# Mutating a minibinder against a DUF3224 domain-containing protein

The target was a DUF3224 domain-containing protein from Pseudonocardiaceae.

Target sequence: MTSTYDRADHFDASEEQRTMPQHADCAFTVELSDSLPVDWEGGTVVRNRFAKTFTGELTGAGVVEATMFGTPDGGCAAYIGVERFEGTVGERKGSFVLLHSATMAAGTGTQTVAILAGSGTGELAGITGHADLRPDHTLTLHFDL

Starting binder sequence: SPNLKKIAELKVEDKGATYYLDIYTDGDAFTVLIRVEKDGDVREYRIEGENIFALFRELTKLNPKIALVVVRAILV

All structures here were predicted, and every binding outcome was computed from them rather than measured.

## Round 1: Histidine in place of Lys65

Lys65, in the binder's second helix, rested against target residues Pro37 and Val46. With histidine there, predicted binding was stronger, and this design became the baseline for the next comparison. His65 kept both contacts and added a hydrogen bond to the target's Ser35. Its compact ring probably suited a site offering both nonpolar surface and a hydroxyl group.

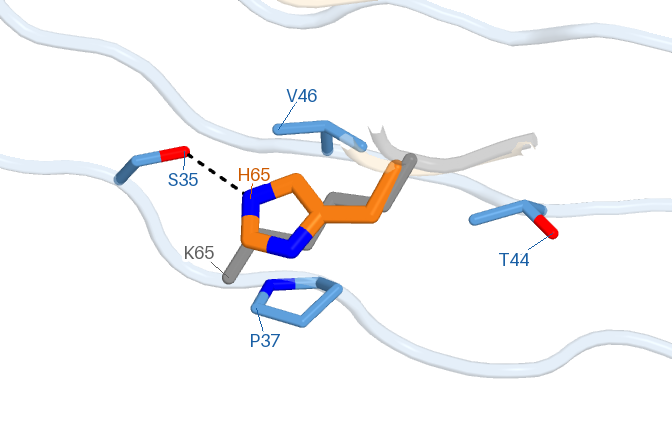
Histidine (orange) in place of Lys65 (gray), with target residues Ser35, Pro37, Thr44 and Val46 (blue). Dashes in these pictures mark polar contacts in a single prediction; a bond that most other predictions lack is treated as absent in the text.

## Round 2: Arginine in place of Ile7

In the binder's first strand, Ile7 touched target Asp136 and His137, its backbone hydrogen-bonding to the latter. Arginine was predicted to diminish binding and was dropped. It kept those contacts and added a hydrogen bond to the Asp136 backbone, while binder Ile52 lost touch with target Met104. The new bond may not have repaid the cost of confining a long, charged side chain.

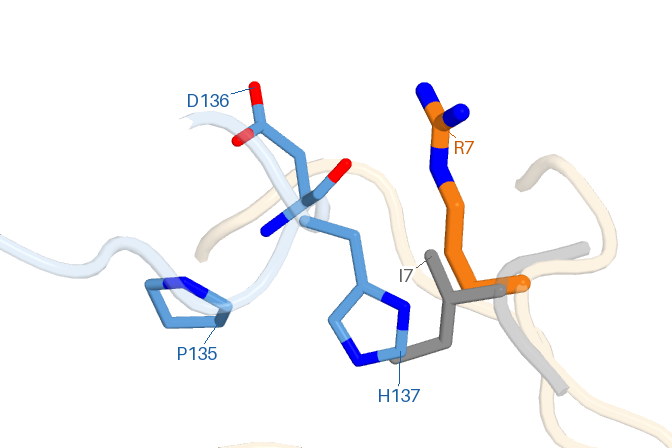
Arginine in place of Ile7, beside target residues Pro135, Asp136 and His137.

## Round 3: Alanine in place of Leu68

Leu68, in the binder's second helix, lay across target Thr44, Val46, Met68, Phe69 and Gly70. Alanine was predicted to boost binding and joined the baseline.

Ala68 reached only Val46 and Met68 of that group, but binder Phe56 gained target Met68 and Gly70, and binder Val71 also met Met68. Removing bulk may have let these neighbors settle closer, outweighing losses that included a backbone hydrogen bond from binder Leu75 to target Gln111.

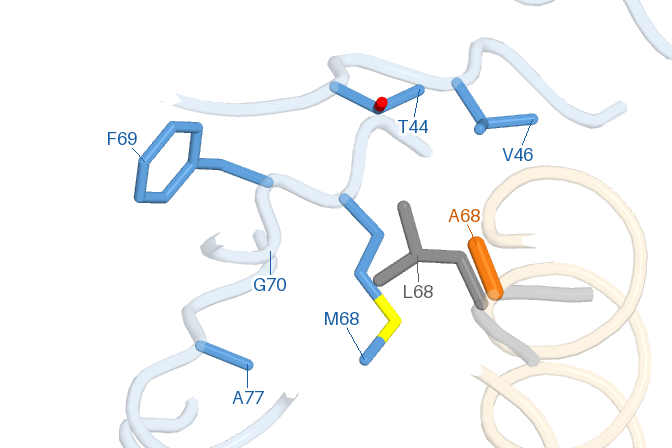
Alanine in place of Leu68, near target residues Thr44, Val46, Met68 and Gly70.

## Round 4: Tyrosine in place of His65

Binder His65 hydrogen-bonded to target Ser35 and touched Pro37 and Val46. Predicted binding was weaker with tyrosine, so histidine stayed. Tyrosine had the same partners, leaving no clear explanation in the contacts, though its longer ring may have fitted less comfortably.

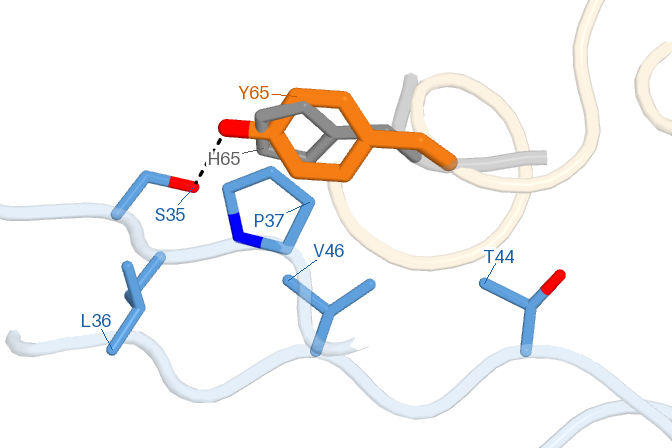
Tyrosine in place of His65, with target residues Ser35, Pro37 and Val46.

## Round 5: Phenylalanine in place of Ile7

This mutation put an aromatic ring where binder Ile7 met target Asp136 and His137. It was predicted to diminish binding and was not kept. Phe7 touched only His137, without the backbone hydrogen bond, and binder Lys5, Thr25 and Phe30 lost their contacts with the target's Pro135–Asp136 loop. The ring plausibly pushed the binder's sheet away.

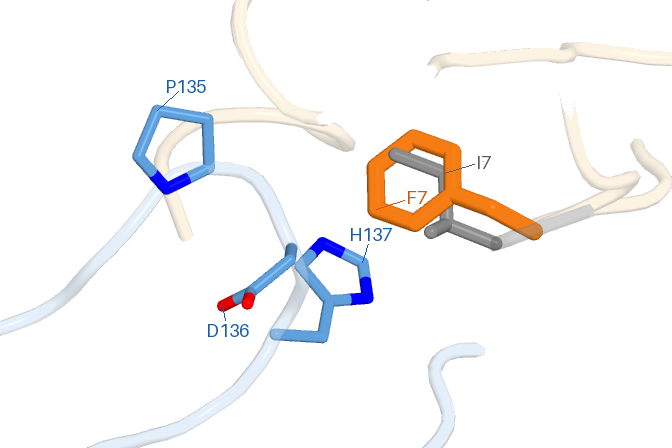
Phenylalanine in place of Ile7, near target residues Pro135, Asp136 and His137.

## Round 6: Lysine in place of Ile74

Late in the binder's second helix, Ile74 sat against target Pro135 and made a backbone hydrogen bond to His137. Lysine made predicted binding far weaker, and the baseline stood. It merely grazed target Gln111, Leu133 and Pro135, and the hydrogen bond disappeared. Binder Ala73 and Val76 also lost target Phe50 and Val30, respectively, suggesting that a charge at this nonpolar contact unsettled the helix end.

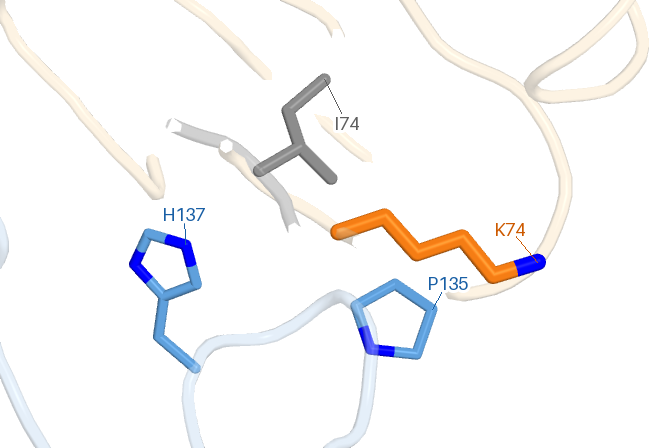
Lysine in place of Ile74, with target residues Pro135 and His137.

## Round 7: Tryptophan in place of Ala73

The adjacent binder residue, Ala73, touched target Phe50 and hydrogen-bonded through its backbone to His137. Tryptophan was predicted to diminish binding greatly and was discarded. It added packing and a hydrogen bond with target Val30, but binder Lys5 and Ile7 lost their hydrogen bonds to the target. Accommodating so large a ring probably displaced the first strand.

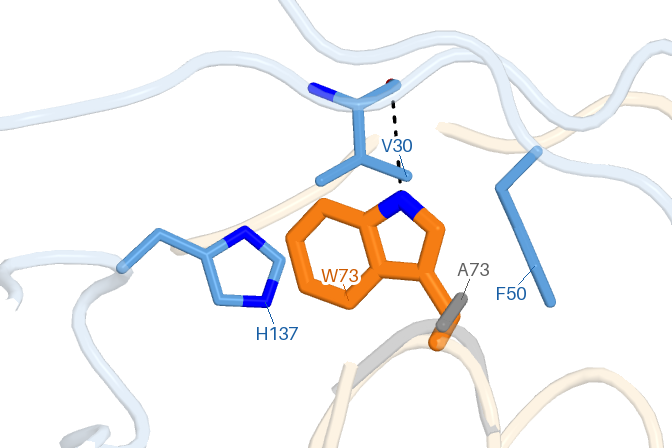
Tryptophan in place of Ala73, among target residues Val30, Phe50 and His137.

## Round 8: Methionine in place of Lys5

Lys5, in the binder's first strand, hydrogen-bonded to the backbone of target Asp136. Predicted binding was about the same with methionine, so lysine remained. Met5 only brushed Asp136, suggesting that the bond contributed little.

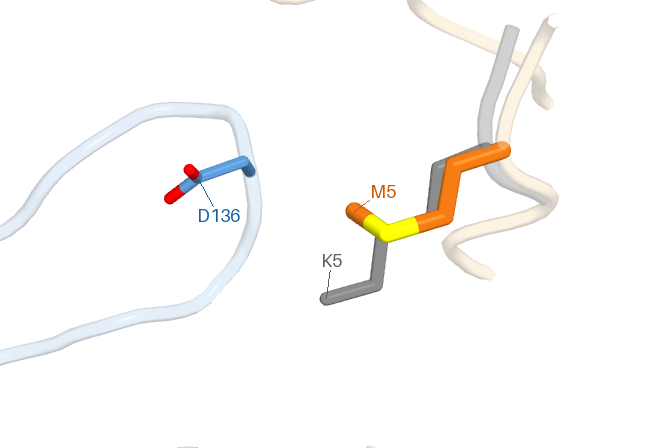
Methionine in place of Lys5, beside target residue Asp136.

## Round 9: Threonine in place of Val71

Val71, in the binder's second helix, leaned on target Met68. Threonine left predicted binding essentially unchanged and was not adopted. It touched both Met68 and Met104 of the target, and its valine-like shape probably made the added hydroxyl tolerable.

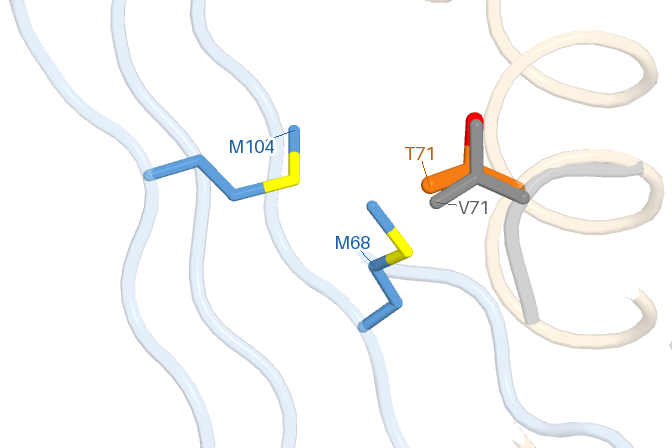
Threonine in place of Val71, with target residues Met68 and Met104.

## Round 10: Aspartate in place of Phe56

From the binder's first helix, Phe56 covered target Met68, Gly70, Gly74, Ala77 and Met104. Predicted binding was weaker with aspartate, and phenylalanine was retained. Asp56 made only glancing contact with Gly74, Ala77 and Met104. A short, charged side chain was likely a poor match for this largely nonpolar patch.

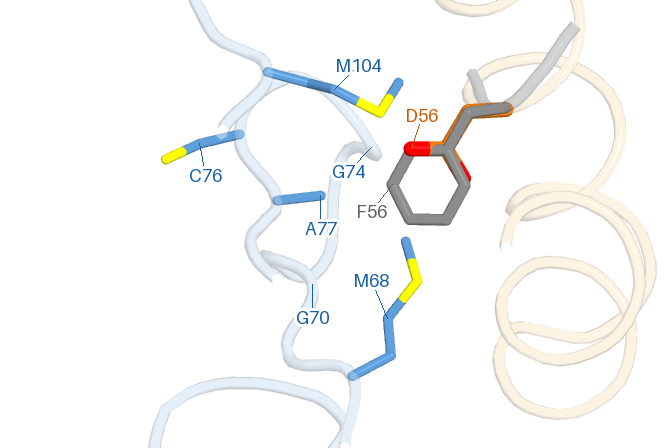
Aspartate in place of Phe56, facing target residues Met68, Gly70, Gly74, Ala77 and Met104.

## Round 11: Glutamine in place of Arg72

Arg72, in the binder's second helix, lay against target Phe50, Met68 and Tyr79. Glutamine was predicted to boost binding and entered the baseline.

Gln72 kept those partners and hydrogen-bonded to target Asn48. Elsewhere, binder Ile52 and Val71 reached target Met104 and the backbone of binder Leu75 bonded to target Tyr79, although binder Val76 lost some packing. A shorter, neutral amide may have suited these nonpolar surroundings while satisfying the nearby asparagine.

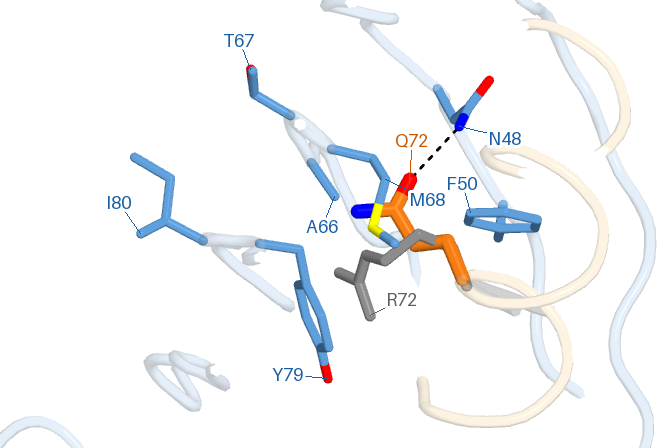
Glutamine in place of Arg72, among target residues Asn48, Phe50, Met68 and Tyr79.

## Round 12: Leucine in place of Phe53

Phe53, in the binder's first helix, contacted target Met104, Gly107, Thr108 and Gly109. With leucine, predicted binding hardly moved, and the baseline stayed. Leu53 kept Met104 and shifted to target Gly75 and Ala105, so this area seemed to accept alternative nonpolar packing.

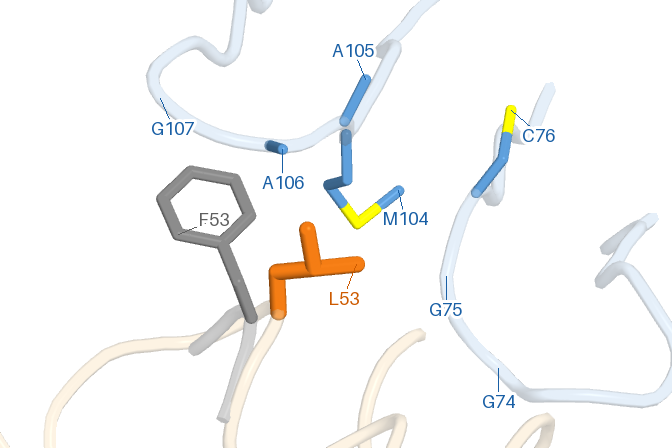
Leucine in place of Phe53, near target residues Gly75, Met104, Ala105 and Gly107.

## Round 13: Leucine in place of Phe56

Binder Phe56 spanned the patch between target Met68 and Met104. Leucine gave similar predicted binding and was not carried forward. It touched only target Gly74 and Met104. Taken with the aspartate result, this suggested that nonpolar character mattered more here than an aromatic ring.

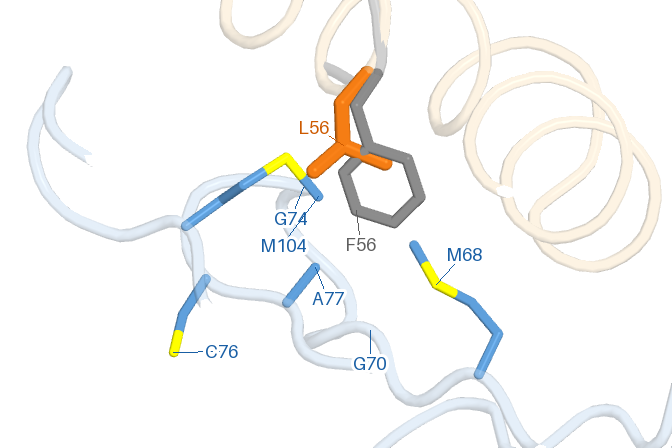
Leucine in place of Phe56, with target residues Met68, Gly74, Ala77 and Met104.

## Round 14: Alanine in place of Leu75

Leu75 ended the binder's second helix, touching target Tyr79 and making backbone hydrogen bonds to Tyr79 and Gln111. Alanine had little effect on predicted binding, and leucine stayed. Ala75 preserved all these interactions despite some lost packing elsewhere, implying that the longer side chain was dispensable.

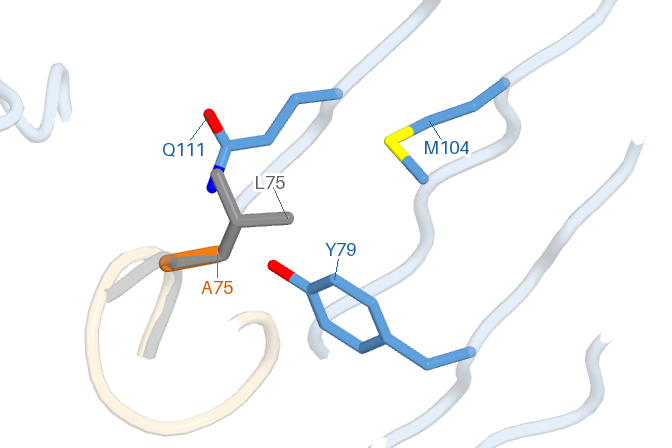
Alanine in place of Leu75, beside target residues Tyr79, Met104 and Gln111.

## Round 15: Isoleucine in place of Val76

The binder's terminal Val76 touched target Val30, Phe50 and Tyr79, with a backbone hydrogen bond to Lys52. Predicted binding was comparable with isoleucine, leaving the baseline as it was. Ile76 traded target Val30 for Val64 and His100, while binder Leu75 lost its bond to Tyr79. The gains and losses may have cancelled.

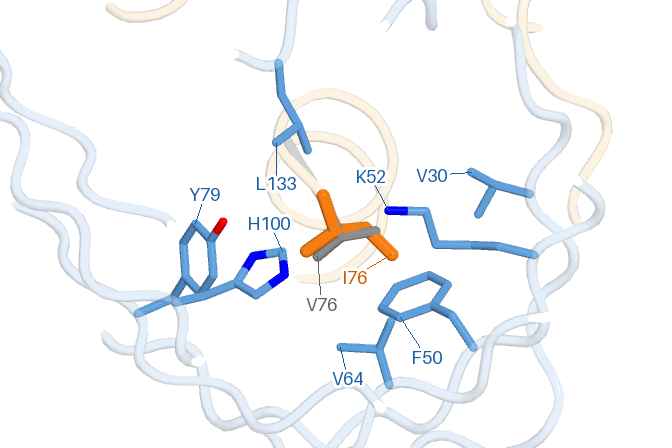
Isoleucine in place of Val76, among target residues Val30, Phe50, Val64, Tyr79 and His100.

## Round 16: Isoleucine in place of Thr60

Thr60, in the binder's first helix, touched target Gly74. Isoleucine was predicted neither to boost nor to diminish binding appreciably and was set aside. It skimmed the target loop from Thr71 to Gly74, apparently finding no pocket to fill.

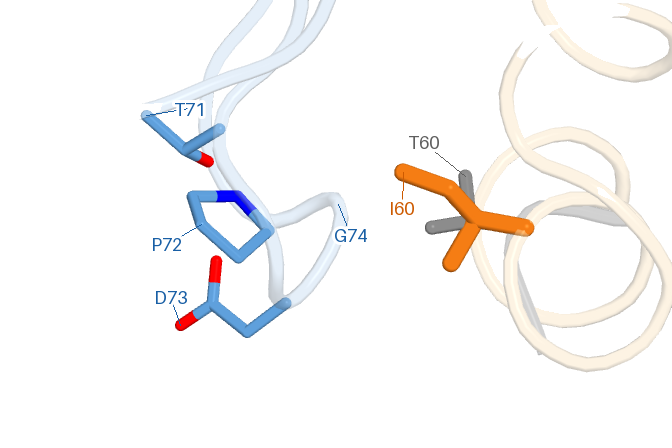
Isoleucine in place of Thr60, alongside target residues Thr71 to Gly74.

## Round 17: Glycine in place of Lys5

This mutation removed the side chain through which binder Lys5 bonded to the backbone of target Asp136. Predicted binding stayed about level, and the baseline was kept. Gly5 made no lasting target contact, which, as with methionine, suggested that the bond was expendable.

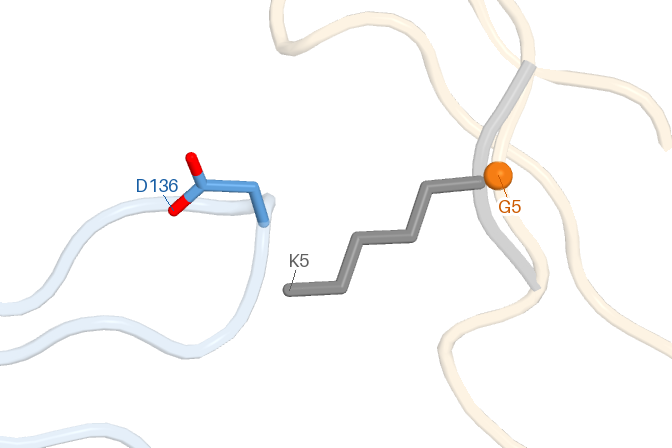
Glycine in place of Lys5, near target residue Asp136.

## The final design

The best design carried histidine in place of Lys65, alanine in place of Leu68 and glutamine in place of Arg72. Its predicted binding was far stronger than the starting design's, and its interface was modelled with confidence.

Final binder sequence: SPNLKKIAELKVEDKGATYYLDIYTDGDAFTVLIRVEKDGDVREYRIEGENIFALFRELTKLNPHIAAVVVQAILV

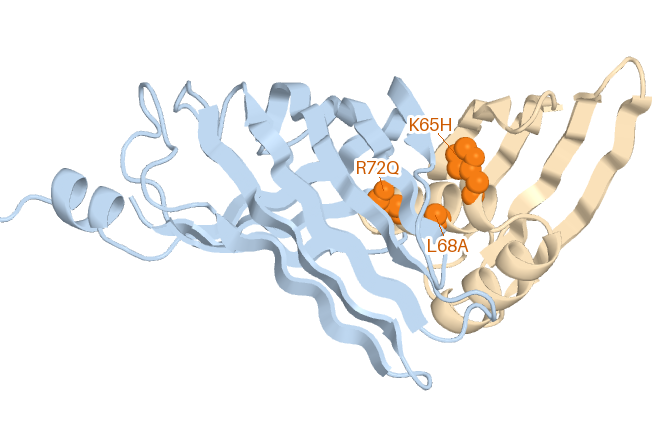
The final complex, with the target in pale blue, the binder in pale orange and the mutated side chains as orange spheres.

## What this target wants from a binder

The predictions favored compact side chains where the binder's second helix faced the target's strands: histidine at 65 for target Ser35, alanine at 68 over target Val46 and Met68, and glutamine at 72 for target Asn48. Near target Pro135 to His137, they favored keeping binder Ile7, the small Ala73 and the nonpolar Ile74, each with a backbone hydrogen bond to His137.

Around target Met104, either phenylalanine or leucine served at binder positions 53 and 56. Binder positions 5, 60, 71, 75 and 76 tolerated the mutations tried.

The predictions disfavored the charged residues tried at binder positions 7, 56 and 74, and larger aromatic rings at 7, 65 and 73, even when such a side chain added a hydrogen bond of its own.